A nanobody against a HicB family antitoxin

How does a protein grip a surface where carboxylates, greasy side chains and strand backbone lie side by side? Covering the greasy parts pays, but any polar group stripped of water along the way needs a new partner. That is the problem posed by this site, made of helix, strand and loop, on the type II HicB family antitoxin of Ligilactobacillus salivarius.

Here is the target sequence: MNKLLRYKDYLGTVEYSLNDKVFFGEVLGIKSLLSYQGNTIEELEEDFKETVEDYLELCNRKKWDPEKTVLCQKGLMPKF

And here is the starting nanobody: QVQLQESGGGLVQAGGSLRLSCAASGHLSSAYIMGWFRQAPGKEREFVGAISLFGGTTSYADSVKDRFTISRDNAKNTVYLEMNNLKPEDTAVYYCAAYIAVDNDPSSESNYDYWGQGTQVTVSS

The predicted pose of the binder on its target:
């Protein structure tokens, strides 16, 4: 299933690991590797949102401009 | 803001075991790496081990490999350091630390943004 999660201008993947019996994914379109997981889709969505919030808080503390995955915000489009 | 609190330190005889806990304020997302560091008197702080909250992969310094085990509870609020076959050279203040895994080098203390206040472990001969 290739559906994407969206939160605050971020997109993330949804995958399922049969071996670990867990949903997982990663935030798209940024250089940093941000991964999340959950035992249900609802838990996965919650962890994704929390992961984005944690990244934004880190950027604020470090005075970094956060990278974003919103398709048209910086004139960049992910290839599909 | 993440706040970290270590507990479980104390005095133990050589060959003994001890389990340290690191409790985090609030819930940490899977993006975090949680690390353990230690500082013996007169020495620089050194890496002990770390656990990724995504998938639970662990890594350890060579000096503690096979004697120490890092684990987490199911809610990811608490990380443990189980120390077995303790030696006098393991005597140190042990620190819990955390960072968001935008850099994949958990052994570099400069990557860690949040630190606990430390707990003393003393191993007597």
């Amino acid at each position: 299933m290739n559906k994407l999660l969206r939160y605050k201008d971020y997109l993330g993947t949804v995958e399922y690991s049969l071996n670990d019996k867990v949903f997982f994914g990663e935030v798209l379109g940024i250089k940093s590797l941000l991964s999340y997981q959950g035992n249900t889709i609802e838990e996965l969505e919650e962890d994704f949102k929390e992961t984005v919030e944690d990244y934004l808080e880190l950027c604020n503390r470090k005075k970094w401009d956060p990278e974003k995955t919103v398709l048209c915000q910086k004139g960049l489009m992910p290839k599909f | 803001q993440v706040q970290l609190q270590e507990s479980g330190g104390g005095l133990v005889q050589a060959g003994g075991s001890l389990r340290l806990s690191c409790a985090a304020s609030g819930h940490l997302s899977s993006a975090y790496i949680m690390g353990w560091f230690r500082q013996a008197p007169g020495k620089e702080r050194e890496f002990v081990g770390a656990i990724s909250l995504f998938g639970g992969t662990t890594s350890y310094a060579d000096s503690v490999k096979d004697r120490f085990t890092i684990s987490r509870d199911n809610a990811k609020n608490t990380v443990y350091l189980e120390m077995n076959n303790l030696k006098p050279e393991d005597t140190a203040v042990y620190y819990c630390a955390a960072y968001i895994a935008v850099d994949n080098d958990p052994s570099s203390e400069s990557n860690y943004d949040y630190w606990g206040q430390g707990t003393q472990v003393t191993v007597s001969s």

We number each chain sequentially, without an antibody numbering scheme. All the structures and binding changes here come from computation, and none from measurement.

At the start, the binder's CDR1 loop meets the target's acidic Asp47, Glu50 and Asp54, CDR2 lies against the strands, and CDR3 reaches toward Leu58. Each round mutates the parent sequence, meaning the best design so far, and is compared with it.

We begin with S29P, and predicted binding is greatly improved. In CDR1, serine packs against the target's Glu50 and Thr51 and hydrogen bonds to Asp54. Proline keeps the packing and gives up the bonding, but the binder's Tyr32 now bonds to Asp54, and its Ala31 pairs backbone to backbone with the target's Ser35. Binder Ile100 also gains contact with target Leu34, while minor contacts with Gln37 and Arg61 lapse. Proline restricts the backbone, so it may hold the loop in a shape that suits this surface. We carry it forward.

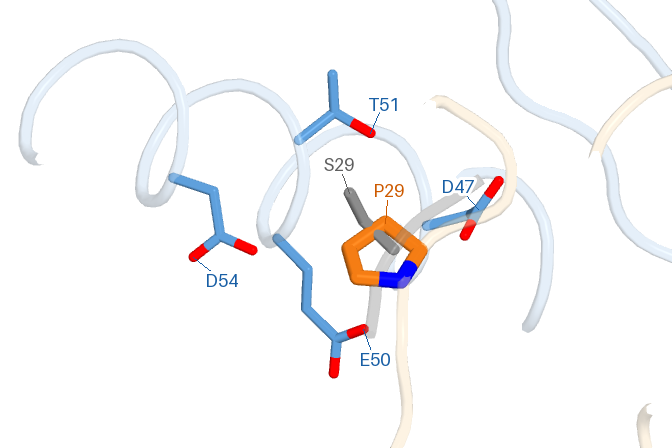
S29P beside target Asp47, Glu50, Thr51 and Asp54, with the old side chain gray, the new one orange and target residues blue. Each close-up shows one of several predicted models, with close polar atoms joined by dashes; only those that persist from model to model count as bonds in the text.

Next is I100L in CDR3, which is expected to be a stronger binder. Both isomers touch the target's Leu34, Asp54, Tyr55 and Leu58, so the contacts alone do not explain the gain. Moving the branch one carbon outward may fit this largely hydrophobic patch better. Leu100 joins the parent sequence.

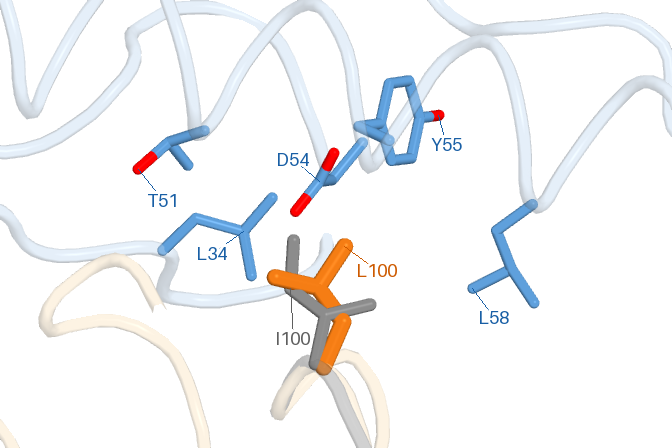
I100L among target Leu34, Thr51, Asp54, Tyr55 and Leu58.

One position back, Y99F leaves predicted binding unchanged. Neither ring has a lasting contact with the target, so the hydroxyl has no evident job at the interface. The parent keeps tyrosine.

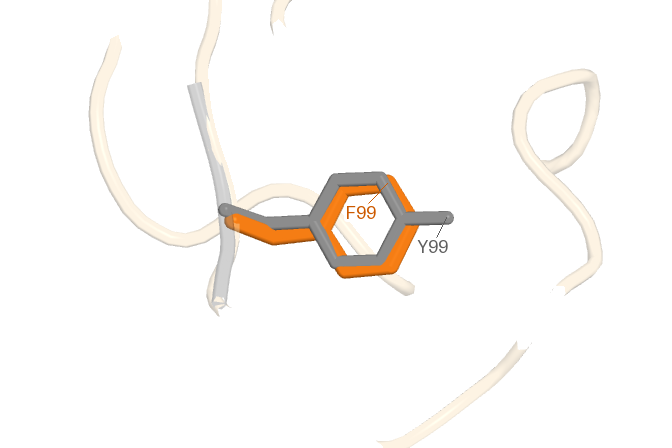
Y99F, with no target residue close enough to draw.

Farther along CDR3, P106S is predicted to be tolerated. Proline and serine both stay clear of the target, and any added flexibility seems to matter little here. With nothing gained, proline stays.

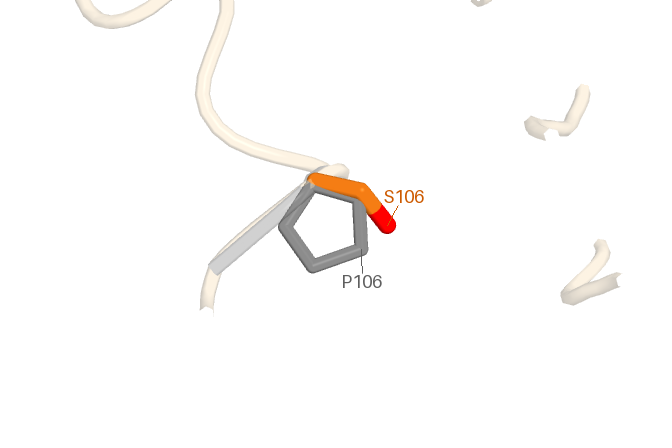
P106S, with no target residue nearby.

Back in CDR1, Y32R is predicted to be severely damaging. Tyrosine both packs against the target's Asp54 and hydrogen bonds to it, whereas the arginine variant yields no reliable model of the complex. An opposite charge looks attractive on paper, but a long, flexible chain may be unable to reproduce the placement of the ring and its hydroxyl.

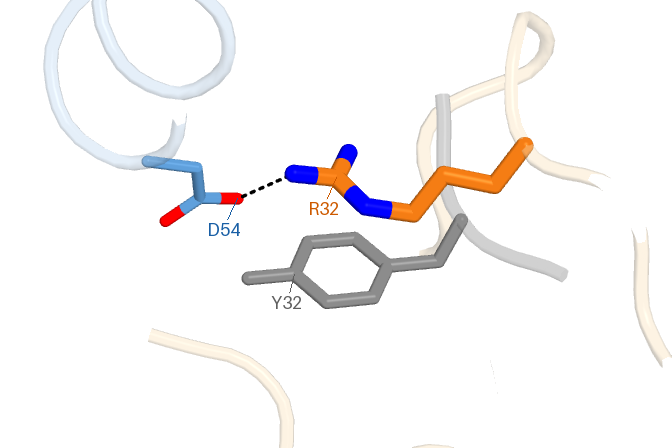
Y32R next to target Asp54.

At the same position, Y32H is expected to be a weaker binder. Histidine still rests against the target's Asp54, but the hydrogen bond is gone. Its shorter ring probably cannot put a donor where tyrosine does, and we keep tyrosine.

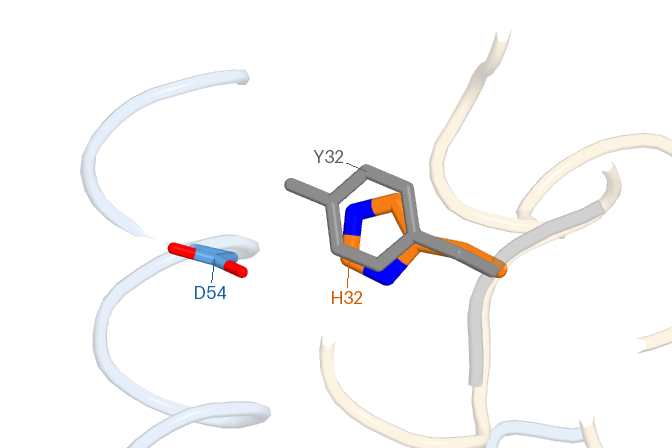
Y32H alongside target Asp54.

Y114V, at the end of CDR3, makes no real difference to predicted binding. Tyrosine only grazes the target's Arg61, and valine has no persistent partner. Binder His27 loses its hydrogen bond to target Glu50, and Pro29 its contact with Thr51, without apparent cost. The parent sequence stands.

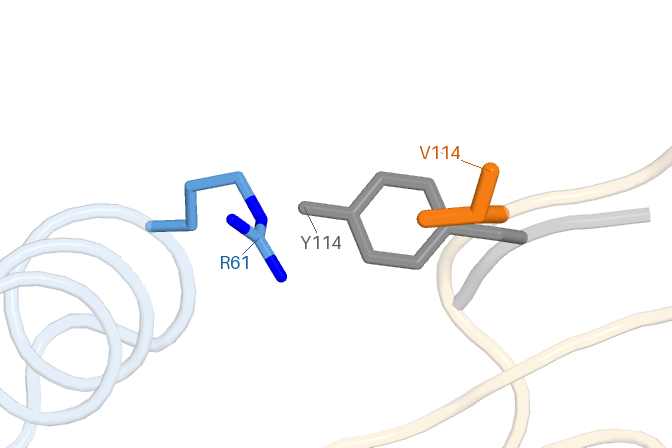
Y114V near target Arg61.

With S30P in CDR1, predicted binding is sharply reduced. Serine packs against the target's Gln37 and hydrogen bonds to Asp47 through both its side chain and its backbone. The proline variant has no dependable pose to inspect, but proline lacks both the hydroxyl and the backbone NH, so it could supply neither bond.

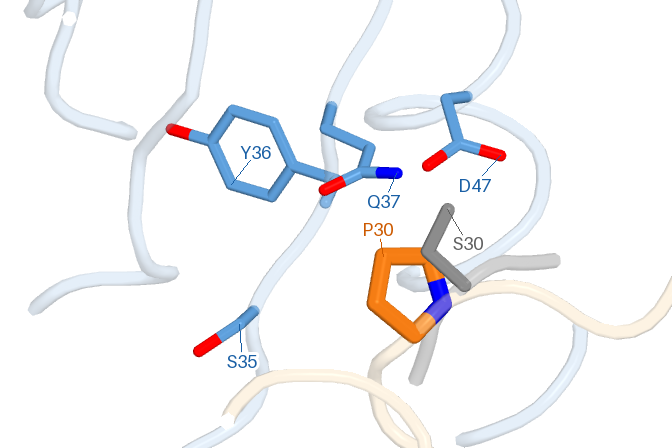
S30P with target Ser35, Tyr36, Gln37 and Asp47.

Y32F scores far below the parent in the prediction. The ring still packs on the target's Asp54, but the hydrogen bond disappears, and binder Val102 loses touch with target Tyr55. Since only the hydroxyl is removed, this is good evidence that it matters. Covering a carboxylate without offering a donor is probably costly, and histidine's polarity may be why it suffers less.

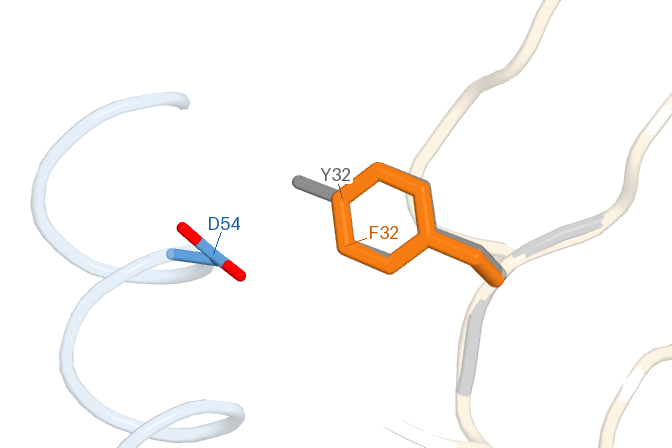
Y32F against target Asp54.

Next door, A31Y is expected to be a much weaker binder. Alanine tucks its methyl against the target's Leu34 while its backbone pairs with Ser35. With tyrosine, the complex cannot be modelled with confidence. Backbone pairing needs a close approach, and a large ring likely prevents it.

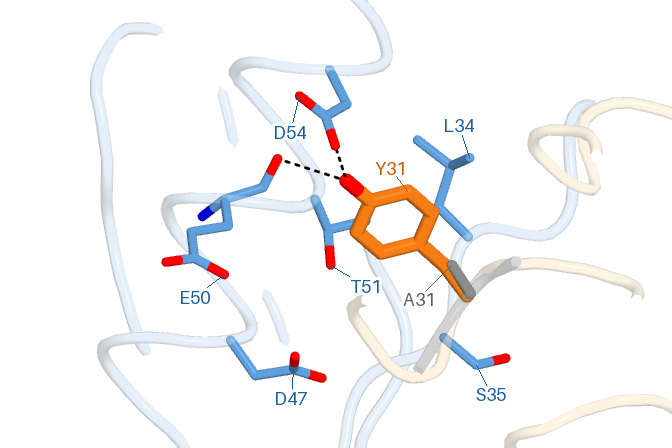
A31Y amid target Leu34, Ser35, Asp47, Glu50, Thr51 and Asp54.

We turn to CDR2 with F54H, where predicted binding is greatly reduced. The binder's phenylalanine spreads across the target's Phe24, Ser35, Tyr36 and Gln37. Histidine keeps Ser35 and Gln37 and hydrogen bonds to the latter, and binder Ser30 gains a bond to the Gln37 backbone. But the contacts with both aromatic residues vanish, which suggests that hydrophobic packing is worth more here than extra polar bonds.

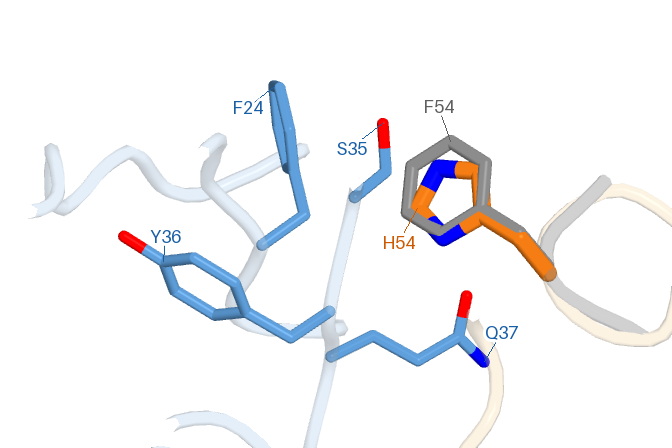
F54H over target Phe24, Ser35, Tyr36 and Gln37.

S30L is predicted to be highly damaging. It replaces the serine that bonds to the target's Asp47, and no credible pose emerges. Leucine retains a backbone NH, but it presumably crowds the carboxylate with a side chain that cannot hydrogen bond.

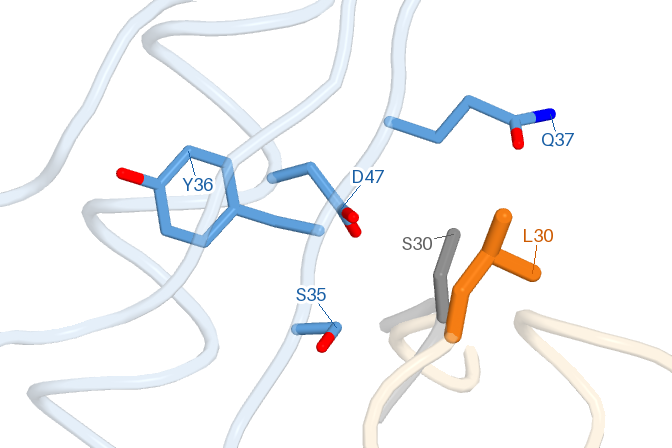
S30L beside target Ser35, Tyr36, Gln37 and Asp47.

Going smaller with S30G also gives a far weaker binder in the prediction. Glycine keeps the backbone bond to the target's Asp47 but loses the side-chain bond and the packing on Gln37. New bonds from binder His27 to Asp47 and from the binder's Leu53 backbone to Gln37 do not compensate. Bulk cannot be the problem this time, so the serine hydroxyl looks important, though glycine may also loosen the loop.

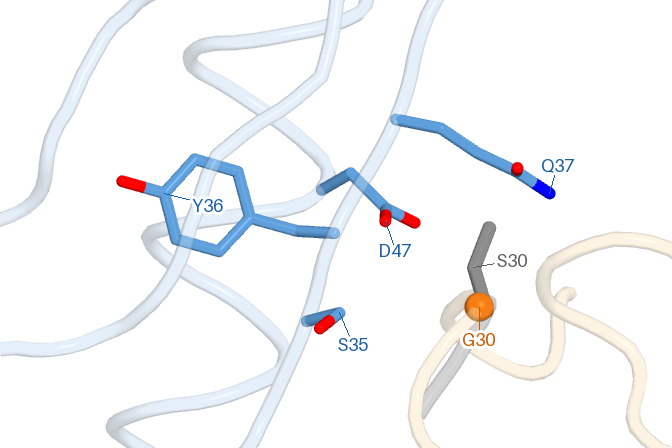
S30G near target Ser35, Tyr36, Gln37 and Asp47.

For A31H, predicted binding is again strongly reduced. Where alanine fits against the target's Leu34 and Ser35, histidine gives no trustworthy arrangement. Two rings of different chemistry fare alike at this position, which points to a shortage of room.

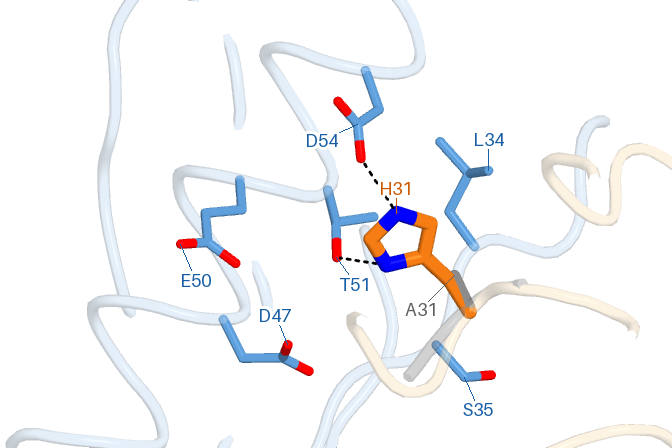
A31H surrounded by target Leu34, Ser35, Asp47, Glu50, Thr51 and Asp54.

L53G in CDR2 is predicted to be very damaging. Leucine merely brushes the target's Gln37 and glycine makes no lasting contact, so direct packing explains little. However, the neighboring binder Phe54 loses target Tyr36, and binder Asp113 loses a salt bridge to target Lys62. Leucine may support the loop shape that presents the phenylalanine.

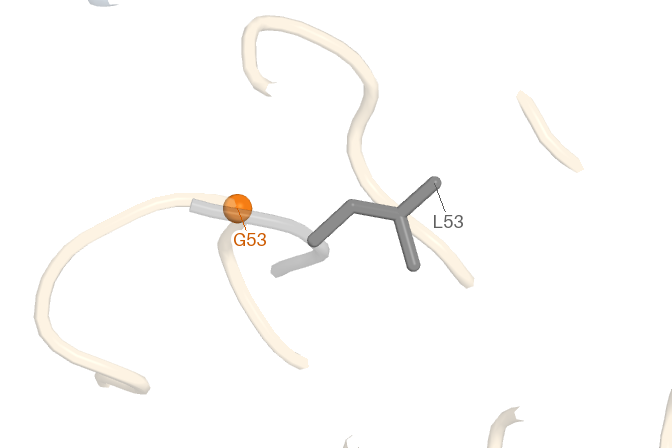
L53G, with no target residue in drawing range.

N104P in CDR3 is predicted to be advantageous. Neither asparagine nor proline holds a contact with the target, so the interface offers no direct explanation. Proline may stiffen the loop that carries the binder's Leu100 and Val102. It becomes part of the parent sequence.

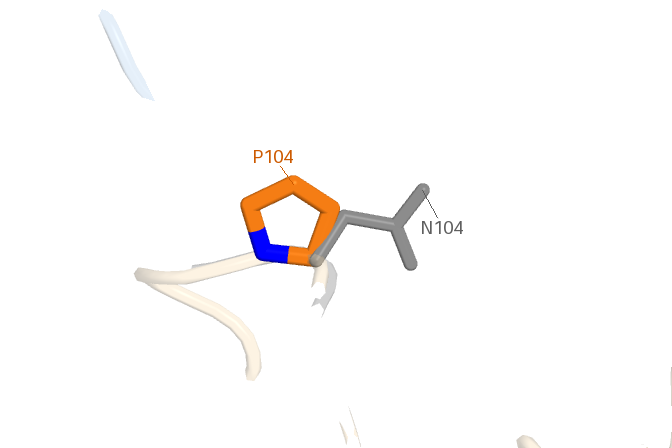
N104P, with no target residue close enough to show.

A charge reversal, D113R, leaves predicted binding essentially unchanged. In the current parent, this CDR3 aspartate forms a salt bridge with the target's Arg61. Arginine pairs with target Glu57 instead, while packing against the like-charged Arg61. Elsewhere, binder Val102 gains target Leu34 and binder Ser30 loses target Gln37. The exchanges seem to balance, and aspartate stays.

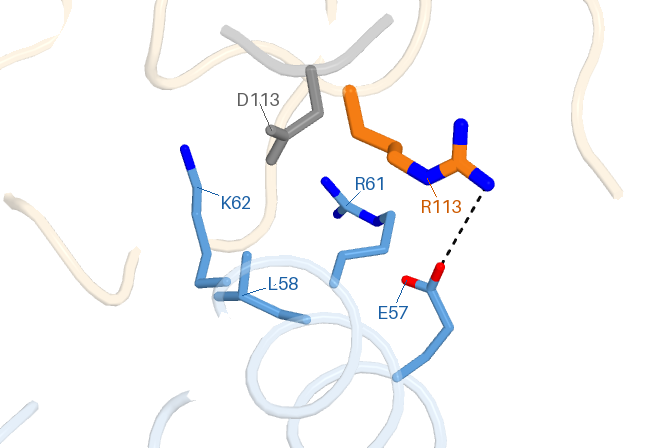
D113R among target Glu57, Leu58, Arg61 and Lys62.

V102R scores far below the parent in predicted binding. This CDR3 valine nestles among the target's Ser32, Tyr55, Leu58 and Trp64, with a backbone hydrogen bond to Ser32. Arginine keeps the packing on Ser32 and Trp64 but loses the rest. Binder Asp113 trades its Arg61 salt bridge for contact with Leu58, and binder Gln1 gains a bond to target Glu57. A long, charged chain appears poorly suited to this hydrophobic pocket.

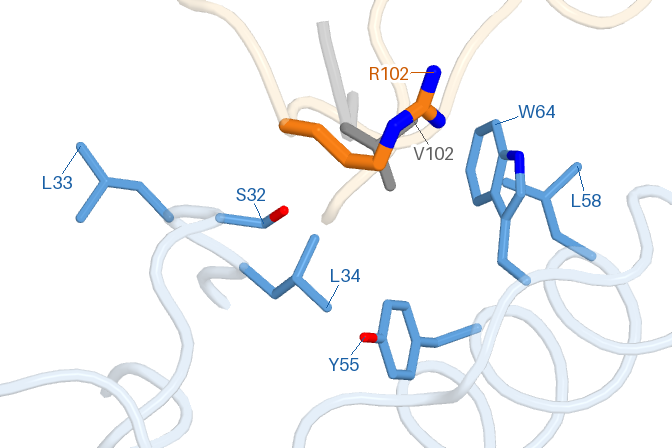
V102R with target Ser32, Leu33, Leu34, Tyr55, Leu58 and Trp64.

Revisiting CDR1, P29N is expected to be a much weaker binder. Asparagine replaces proline's packing on the target's Glu50 and Thr51 with hydrogen bonds to Thr51 and Asp54. Binder Leu100 gains contact with target Leu58, but binder Ala31 loses both Leu34 and its pairing with Ser35. That pairing is also absent with the original serine, which supports the idea that proline works through loop shape.

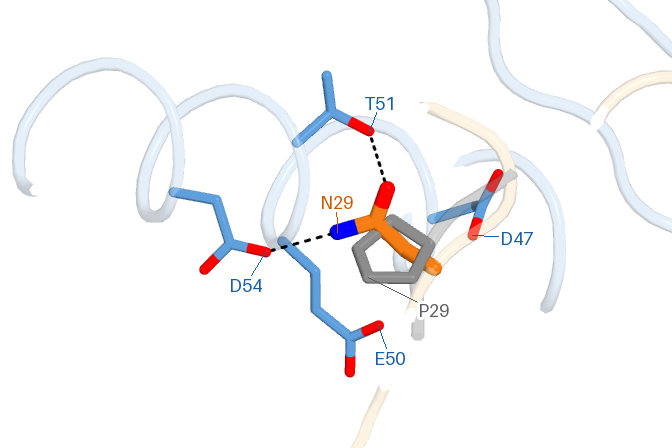
P29N beside target Asp47, Glu50, Thr51 and Asp54.

The best design is therefore S29P+I100L+N104P, which has a confidently modelled interface and is expected to be a much stronger binder than the start.

Its sequence is: QVQLQESGGGLVQAGGSLRLSCAASGHLPSAYIMGWFRQAPGKEREFVGAISLFGGTTSYADSVKDRFTISRDNAKNTVYLEMNNLKPEDTAVYYCAAYLAVDPDPSSESNYDYWGQGTQVTVSS

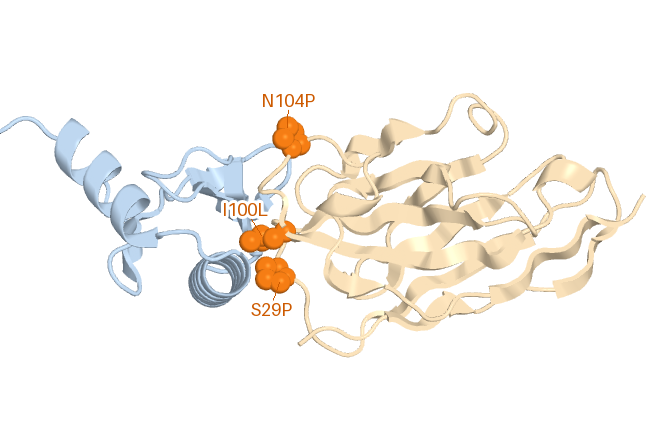
The final complex, with the target pale blue, the binder pale orange and the side chains that differ from the start as orange spheres.

So what does this target want? In the binder's CDR1, the predictions favor proline at 29, serine at 30 to bond with the target's Asp47, a small alanine at 31 to allow backbone pairing with Ser35, and tyrosine at 32 to offer a hydroxyl to Asp54. In CDR2, they favor phenylalanine at 54 against the target's Phe24 and Tyr36, with leucine kept beside it at 53. In CDR3, they favor leucine at 100 and valine at 102 on the hydrophobic surface around the target's Tyr55, and proline at 104, away from the contact.

Binder positions 99, 106, 113 and 114 tolerate the substitutions tried. The predictions argue against rings at 31, losing the hydroxyls at 30 and 32, glycine at 53, and trading the packing at 29, 54 or 102 for polar or charged groups, even when new hydrogen bonds appear.